Reading a nanobody interface with rice IAA27

The target is the PB1 domain of the auxin-responsive protein IAA27 from Oryza sativa subsp. japonica: NMFAKVHMDGYKVGRKINLRAHRNYDSLRRVLTKMTHNFFCPADYSSTNKGEEDCAKSDEFIFLYEDFEGDRMLVGDVPWELFLASAKRLYIAKN

The starting binder is a nanobody of 122 residues: QVQLVESGGGSVQPGGSLRLSCVVSGYTSNLNAVGWFRQVPGKGLEWVSGIIVRKGRAYYADSVKGRFTISQDNAKNTVYLQMNSLKPEDTAMYYCAAVRYSRSGGREFEYWGKGTQVTVSS

Predicted structure:
């Protein structure tokens, strides 16, 4: 197992994700997208209104990672194996 | 349109060393990464090491850290894997792989060599 913290834009406490539980970027991006949606479109929103417009804004976030050297790069810029070997922390940030 | 040719494989005793070479030819502008994978017959491919070409930054699987060193010579379009303190468990066919950076790609190794055999035995 290889856990990395996921930091949300404007959020001081992140969640952990097991990077080795994912086979590829498609799998990882689906989880990160769901995390973004759950933070910004909680169930209370969907139960109270027609607020699908607010949930659409989660599509404007980008996914970054910080390597152990401190460099930040886009998730997906390097082959998966190099990402797994180098990633220390993930960020979900407003684009 | 990118070709990779590995060389330097062979037989050595445990504790020995080998240096593998991967010559990259064809359309090599904009290379993103070059890596080494290995395969034992009947098992899946295992990533061993990789280098991000533009940054010169090297990465290693836990099983080879401290024993293997990946390096590049951009003038010769060649990537090397120096393998020290070899163990019988390192016996495998070793493949060089590469990927070019592009808007639609760069996330998976897409060019592969034919491999070079490494055998570590008494």
């Amino acid at each position: 197992n290889m856990f990395a913290k996921v930091h949300m834009d404007g959020y001081k406490v992140g969640r952990k994700i097991n990077l080795r539980a994912h086979r590829n970027y498609d799998s990882l991006r689906r989880v990160l997208t769901k995390m973004t949606h759950n933070f910004f479109c909680p169930a209370d929103y969907s139960s109270t209104n027609k607020g699908e417009e607010d949930c659409a804004k989660s599509d404007e976030f980008i996914f970054l990672y910080e390597d152990f050297e401190g460099d930040r790069m886009l998730v997906g810029d390097v082959p998966w194996e190099l990402f797994l070997a180098s990633a220390k922390r993930l960020y979900i940030a407003k684009n | 349109q990118v070709q990779l040719v590995e060389s330097g494989g062979g037989s050595v005793q445990p504790g020995g060393s080998l240096r593998l070479s991967c010559v990259v030819s064809g359309y090599t502008s904009n290379l993103n990464a070059v890596g080494w994978f290995r395969q034992v017959p009947g098992k899946g491919l295992e990533w061993v090491s990789g280098i991000i070409v533009r940054k010169g930054r090297a990465y290693y699987a836990d099983s080879v850290k401290g024993r293997f060193t990946i390096s590049q010579d951009n003038a010769k379009n060649t990537v090397y894997l120096q393998m020290n303190s070899l163990k019988p468990e390192d016996t495998a066919m070793y493949y060089c792989a590469a990927v070019r950076y592009s808007r639609s790609g760069g996330r998976e190794f897409e060019y592969w060599g034919k491999g070079t055999q490494v055998t570590v035995s008494s």

The site on the target runs from an acidic stretch at Asp67, Glu69 and Asp71, through Met73 and a loop bearing Gly76, Asp77, Val78 and Pro79, into a helix carrying Trp80, Glu81, Leu82, Ala85 and Ser86. Arg20, Tyr25, Asp26 and Arg29 lie in another helical region. Numbering is sequential along each chain, without an antibody scheme.

Every structure and binding effect here comes from prediction, not measurement. Each mutant is built on and compared with the template, the best design so far.

Q: What is the expected binding outcome of I51D/I52F/Y59D?

A: Probably greatly diminished binding, with no reliable pose. In the template's CDR2, Ile51 grazes the target's Leu82, Ile52 rests against Val78 and Leu82, and Tyr59 covers Leu82, Ala85 and Ser86. Two carboxylates and a bulkier ring plausibly suit this largely nonpolar patch badly, though no single replacement can be blamed.

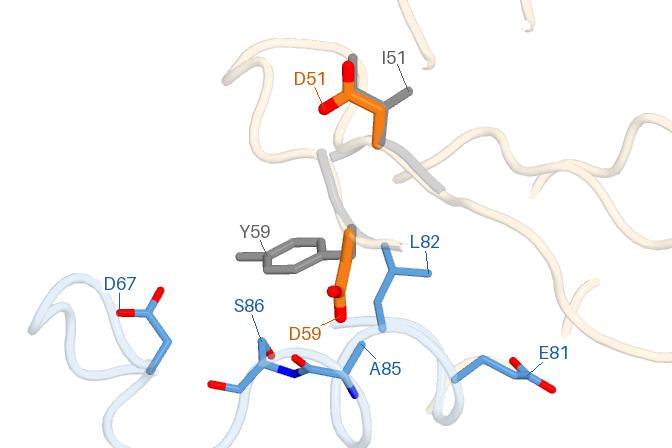
Y59D and I51D are laid onto the template's pose near the target's Leu82, Ala85 and Ser86, with old side chains gray, new ones orange and target residues blue. Here and below, any dashes link polar atoms that lie close in one sampled model; a bond that most other predictions lack is treated as absent in the text.

Q: If we introduce N32H/R107L/F109V, should we expect the binder to improve?

A: No, expect a steep decline, again without a dependable pose. The template's Asn32, in CDR1, hydrogen-bonds to the backbone of the target's Asp77. In CDR3, Arg107 lies against the target's Tyr25 and Gly76 and shares a backbone hydrogen bond with Trp80, while Phe109 meets Pro79 and Leu82. Disturbing all these supports together may be too much.

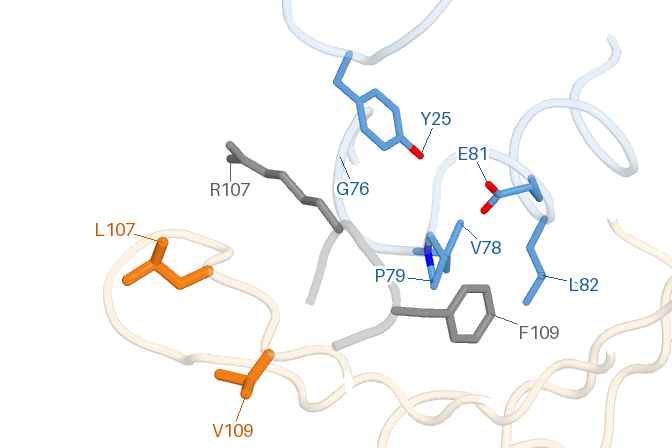
R107L and F109V are laid onto the template's pose near the target's Tyr25, Gly76, Pro79 and Leu82.

Q: If you try K55E/R57G/G106I, what outcome for binding would you anticipate?

A: A large predicted decline, and the binder cannot be placed with confidence. The template's Lys55 forms a salt bridge with the target's Asp71, and Arg57 with both Asp67 and Asp71. Reversing one charge and deleting the other probably spoils that match. Position 106 also gains bulk where glycine only skims the target's loop.

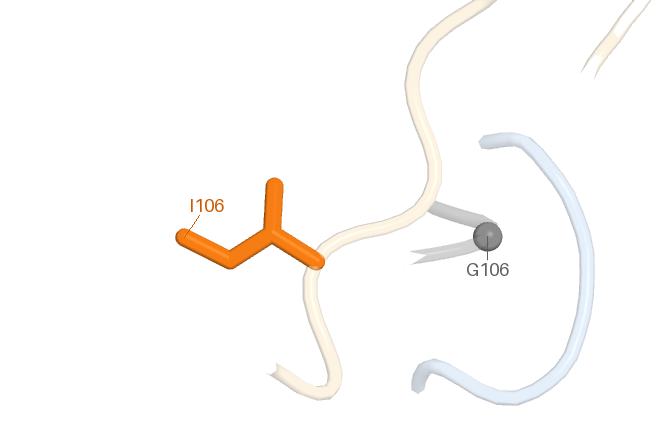
G106I is laid onto the template's pose, with no target residue close enough to draw.

Q: Does the I52L mutant still hold onto the target as well as before?

A: Yes, and it is predicted to hold better. Leucine meets the target's Val78 and Leu82 just as isoleucine does, and the binder's Tyr59 now also reaches the target's Phe68. Moving the side chain's branch point may let CDR2 settle more snugly. This mutant becomes the template.

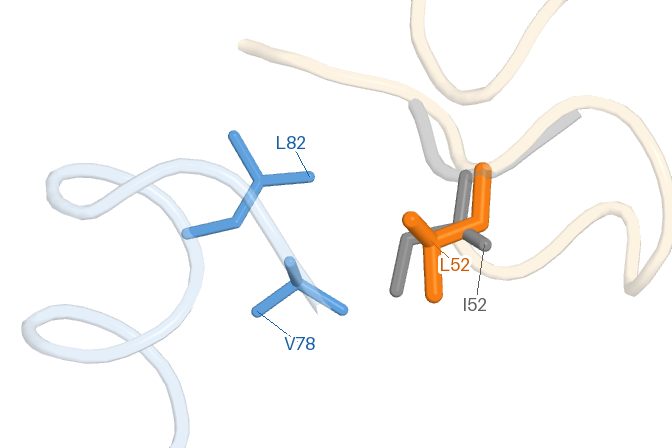
I52L is shown with the target's Val78 and Leu82.

Q: Is the F109Y mutant predicted to be the better binder here?

A: No, it is predicted to be worse. Phenylalanine touches the target's Pro79 and Leu82, but tyrosine keeps only Pro79, and the binder's Tyr59 loses the target's Phe68. In this pose, the added hydroxyl may keep the ring from nestling against Leu82. Phe109 stays in the template.

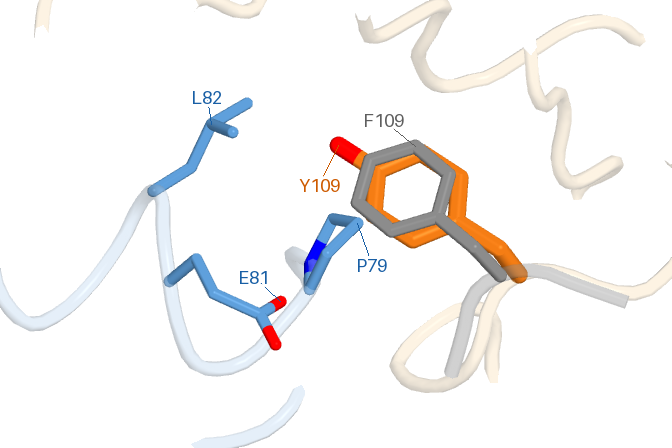
F109Y is shown with the target's Pro79, Glu81 and Leu82.

Q: So if I introduce V99G, does binding go down?

A: Yes, the prediction is that it drops. The binder's Val99 only brushes the target's Pro79, and glycine makes no lasting contact. Elsewhere, the binder's Arg107 gains the target's Asp77 but loses its backbone bond to Trp80, and Tyr59 leaves Phe68. These distant effects suggest that valine helps hold CDR3 in shape, so we keep it.

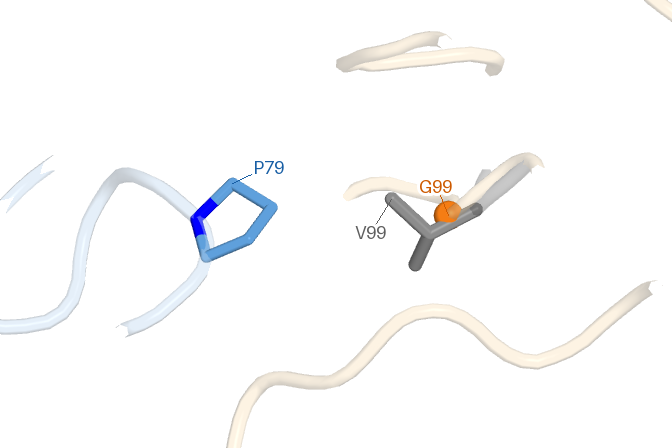
V99G is shown with the target's Pro79.

Q: What is the expected binding outcome of R57D/G106K/R107K?

A: Probably diminished binding. The binder's Asp57 trades arginine's salt bridges for a negative charge close to the target's Asp67, Glu69 and Asp71. Lys106 finds no stable partner. Lys107 lies along the target's Asp77, Val78 and Pro79, giving up arginine's contact with Tyr25 and hydrogen bonds to Gly76 and Trp80. Repulsion and lost bonds could both contribute, and the template stands.

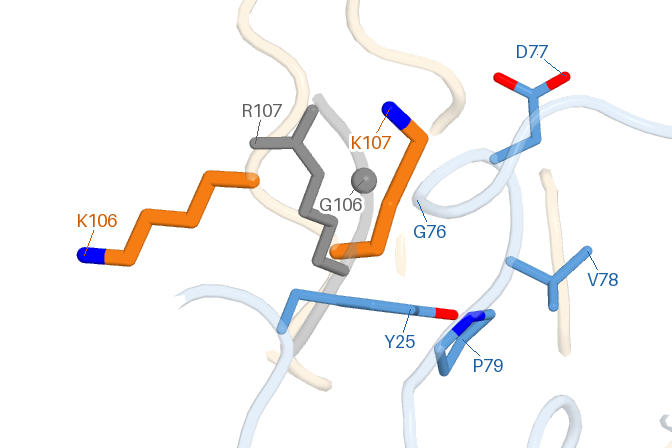
R107K and G106K are shown with the target's Tyr25 and the loop from Gly76 to Pro79.

Q: If we introduce I51R/G56F/G106D, should we expect the binder to improve?

A: Yes, improvement is expected. The binder's Arg51 grazes the target's Leu82 as isoleucine does, but two glycines with little or no contact give way to residues with partners. Phe56 rests against the target's Glu69 and hydrogen-bonds to it through its backbone. Asp106 meets the target's Tyr25 and forms a salt bridge with Arg29, despite the like charge of nearby Asp26.

The binder's Leu52 also gains the target's Met73, and Lys55 gains Glu69 and takes over the Asp67 salt bridge from Arg57. Ala33 loosens from the target's Pro79, and Trp47 from Leu82. The broader interface seems to outweigh those losses, and all three replacements enter the template together.

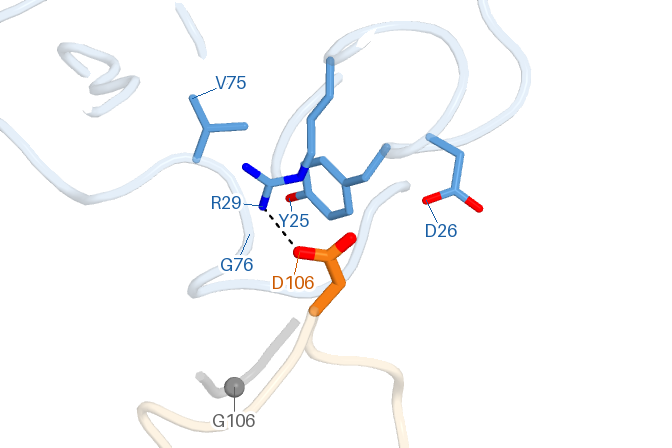
G106D is shown with the target's Tyr25, Asp26 and Arg29, the earlier binder being laid onto the mutant's pose.

Q: If you try K55L/F56G/D106G, what outcome for binding would you anticipate?

A: A predicted decline. The binder's Leu55 cannot pair with the target's Asp67 and Asp71, Gly56 lets go of Glu69, and Gly106 gives up Tyr25 and Arg29. Some older contacts return, including the salt bridge from the binder's Arg57 to Asp67, but apparently they do not compensate. The template is unchanged.

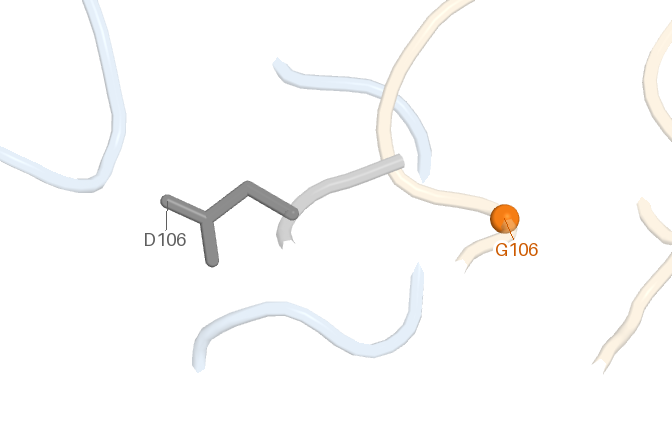
D106G is shown with the earlier binder laid onto the mutant's pose and no target residue near enough to draw.

Q: Does the L52I/E108K/F109Y mutant still hold onto the target as well as before?

A: Yes, and in the model it holds even better. The binder's Ile52 keeps the target's Met73 and Val78 but drops Leu82, which framework Trp47 regains. Lys108, like the glutamate it replaces, only skims Pro79, and Tyr109 keeps phenylalanine's contact there.

The contacts do not really explain the gain. Notice, though, that Phe109 in this template is already off the target's Leu82, so tyrosine may have less to lose than before. Lys108 could also suit a generally acidic site. All three are carried forward.

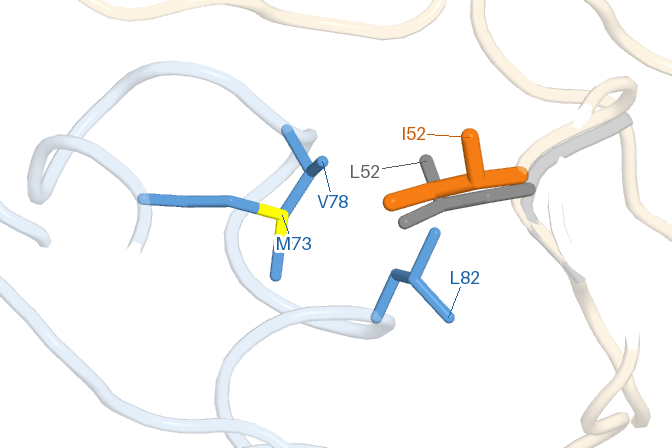
L52I is shown with the target's Met73, Val78 and Leu82.

Q: Is the A33G/F56D/Y59H mutant predicted to be the better binder here?

A: No, it is predicted to be much worse. The binder's Gly33 loses alanine's light touch on the target's Pro79 and Leu82, and Asp56 loses the backbone bond to Glu69. His59 keeps Leu82 and Ser86 but not Phe68 or Ala85. The binder's Asn32 also loses its hydrogen bond. This widespread thinning probably outweighs a new salt bridge from Lys55 to the target's Glu69, and none of it is kept.

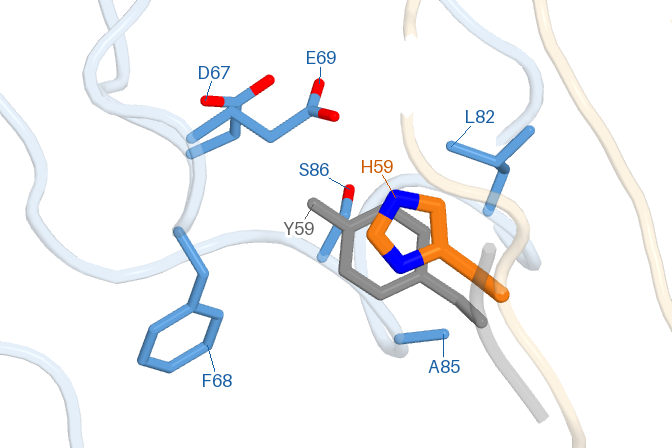
Y59H is shown with the target's Phe68, Leu82, Ala85 and Ser86.

Q: So if I introduce K55L, does binding go down?

A: Yes, predicted binding drops sharply. Leucine still touches the target's Asp71 and Met73, but lysine's salt bridges to Asp67 and Asp71 vanish, as do the backbone bonds from the binder's Phe56 and Arg57 to Glu69. Arg57 picks up a salt bridge to Asp71 without rescuing the mutant. Because this replacement stands alone, it is good evidence that Lys55 anchors CDR2 on the acidic stretch. Lysine stays.

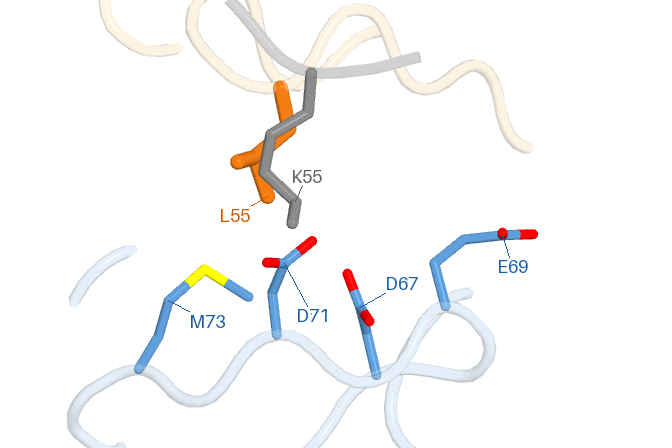
K55L is shown with the target's Asp67, Glu69, Asp71 and Met73.

Q: What is the expected binding outcome of R51K/Y101I/D106N?

A: Probably unchanged binding. The binder's position 51 still only grazes the target's Leu82, and neither residue at 101 makes steady contact. Asn106 gives up Tyr25 and the Arg29 salt bridge, but escapes the like charge of Asp26 and bonds to Gly76, backbone to backbone. The backbone of the binder's Gly105 now bonds to Arg29. Gains and losses may cancel, so the salt bridge looks replaceable. We retain the template.

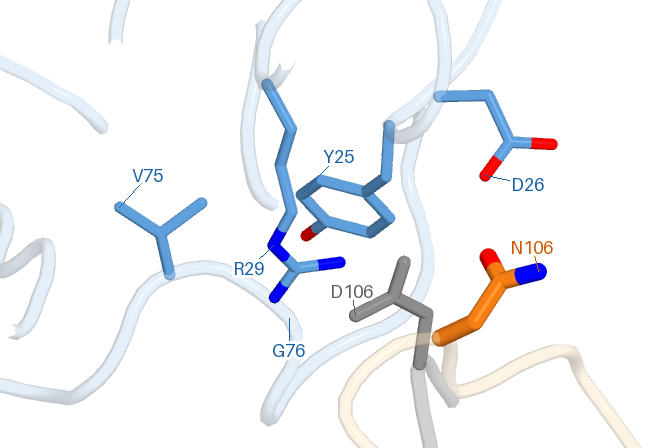
D106N is shown with the target's Tyr25, Asp26, Arg29 and Gly76.

Q: If we introduce G50R, should we expect the binder to improve?

A: No, expect a severe decline, with no trustworthy pose. The binder's Gly50 sits just within reach of the target's Leu82, between Trp47 and Ile52 in sequence. There is probably no room here for a long, charged side chain. A residue with little contact can matter by being small, and glycine stays.

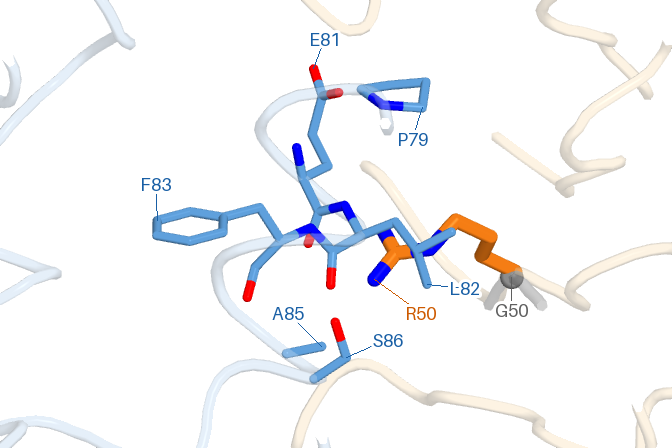
G50R is laid onto the template's pose near the target's Glu81, Leu82 and Ala85.

Q: If you try F56L/Y59N/R107F, what outcome for binding would you anticipate?

A: A large predicted decline. The binder's Leu56 preserves the backbone bond to the target's Glu69, and Phe107 preserves arginine's contacts with Gly76, Asp77 and Val78. Asn59, however, keeps only Leu82, abandoning Phe68, Ala85 and Ser86, and the binder's Trp47 slips off Leu82. Losing the tyrosine ring is the likeliest cause, though it is not tested alone. The template remains as it is.

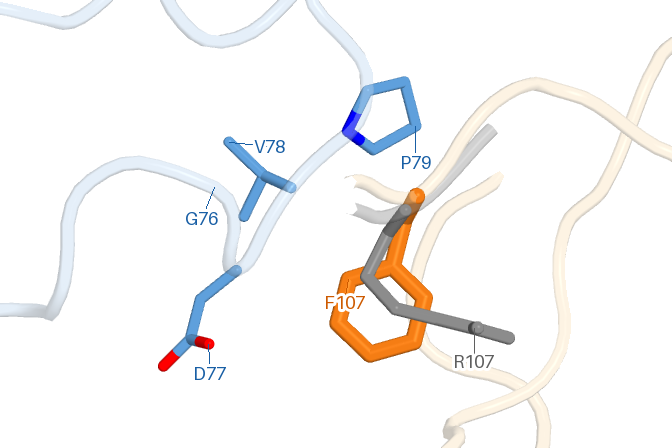
R107F is shown with the target's Gly76, Asp77, Val78 and Pro79.

Q: Does the A33S/R57P/Y109D mutant still hold onto the target as well as before?

A: No, it is predicted to hold far less well, and its pose shifts. The binder's Ser33 now meets the target's Val78. Pro57 still touches Glu69 but loses Phe68 and the backbone hydrogen bond, which fits proline's lack of an amide hydrogen. Asp109 leaves Pro79, and the binder's Asn32, Phe37 and Ile52 lose interactions too. Support seems to fail on both sides of the site, and the mutant is set aside.

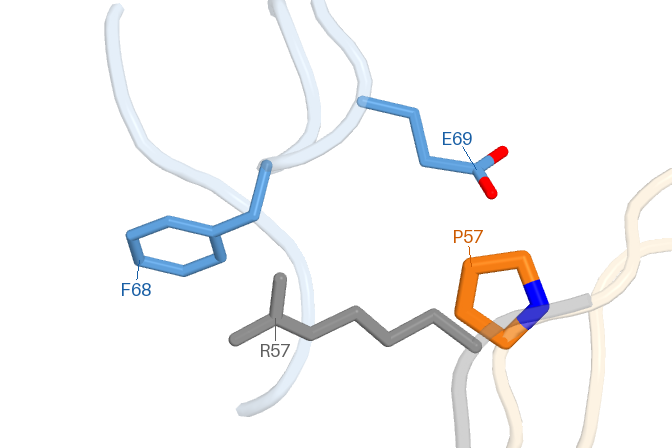
R57P is shown with the target's Phe68 and Glu69.

The best design overall is the template left by L52I/E108K/F109Y. It differs from the start by I51R/G56F/G106D/E108K/F109Y, is predicted to bind far better, and has a confidently modelled interface.

Its sequence is: QVQLVESGGGSVQPGGSLRLSCVVSGYTSNLNAVGWFRQVPGKGLEWVSGRIVRKFRAYYADSVKGRFTISQDNAKNTVYLQMNSLKPEDTAMYYCAAVRYSRSGDRKYEYWGKGTQVTVSS

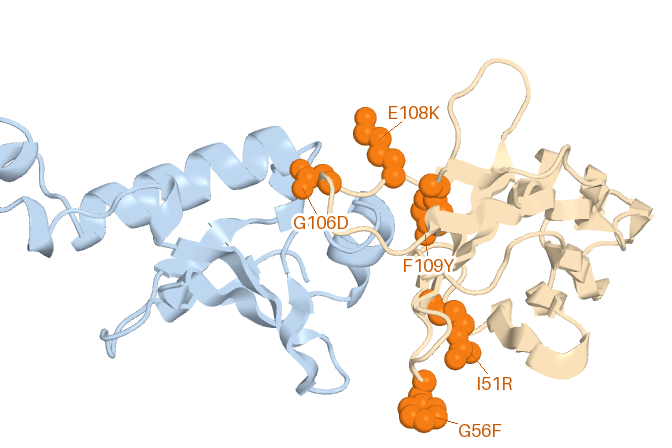
The whole final complex is shown with the target pale blue, the binder pale orange and the side chains that differ from the start as orange spheres.

What does this target want? Against its acidic stretch, the predictions favor a positive side chain at binder position 55, where lysine pairs with Asp67 and Asp71, and backbone at 56 and 57 that can bond to Glu69. Across its Phe68, Met73, Val78 and the Leu82 helix, they favor broad packing from Trp47, Tyr59 and a branched aliphatic residue at 52, with Gly50 left small. Framework Phe37 adds contact with the target's Glu81, and Asp62 a salt bridge with Arg20.

Along the target's loop, the favored binder has Asn32 bonding to the Asp77 backbone, Arg107 bonding to Gly76, and Val99 and an aromatic ring at 109 against Pro79. Position 106 appears to accept aspartate or asparagine near the target's Arg29. The choices between leucine and isoleucine at 52, and phenylalanine and tyrosine at 109, seem to depend on the rest of the binder.

The predictions argue most directly against arginine at 50, leucine at 55 and glycine at 99. On evidence from combined replacements, they also disfavor acidic residues at 55 to 57, proline at 57, smaller polar residues at 59, and giving up the ring at 109.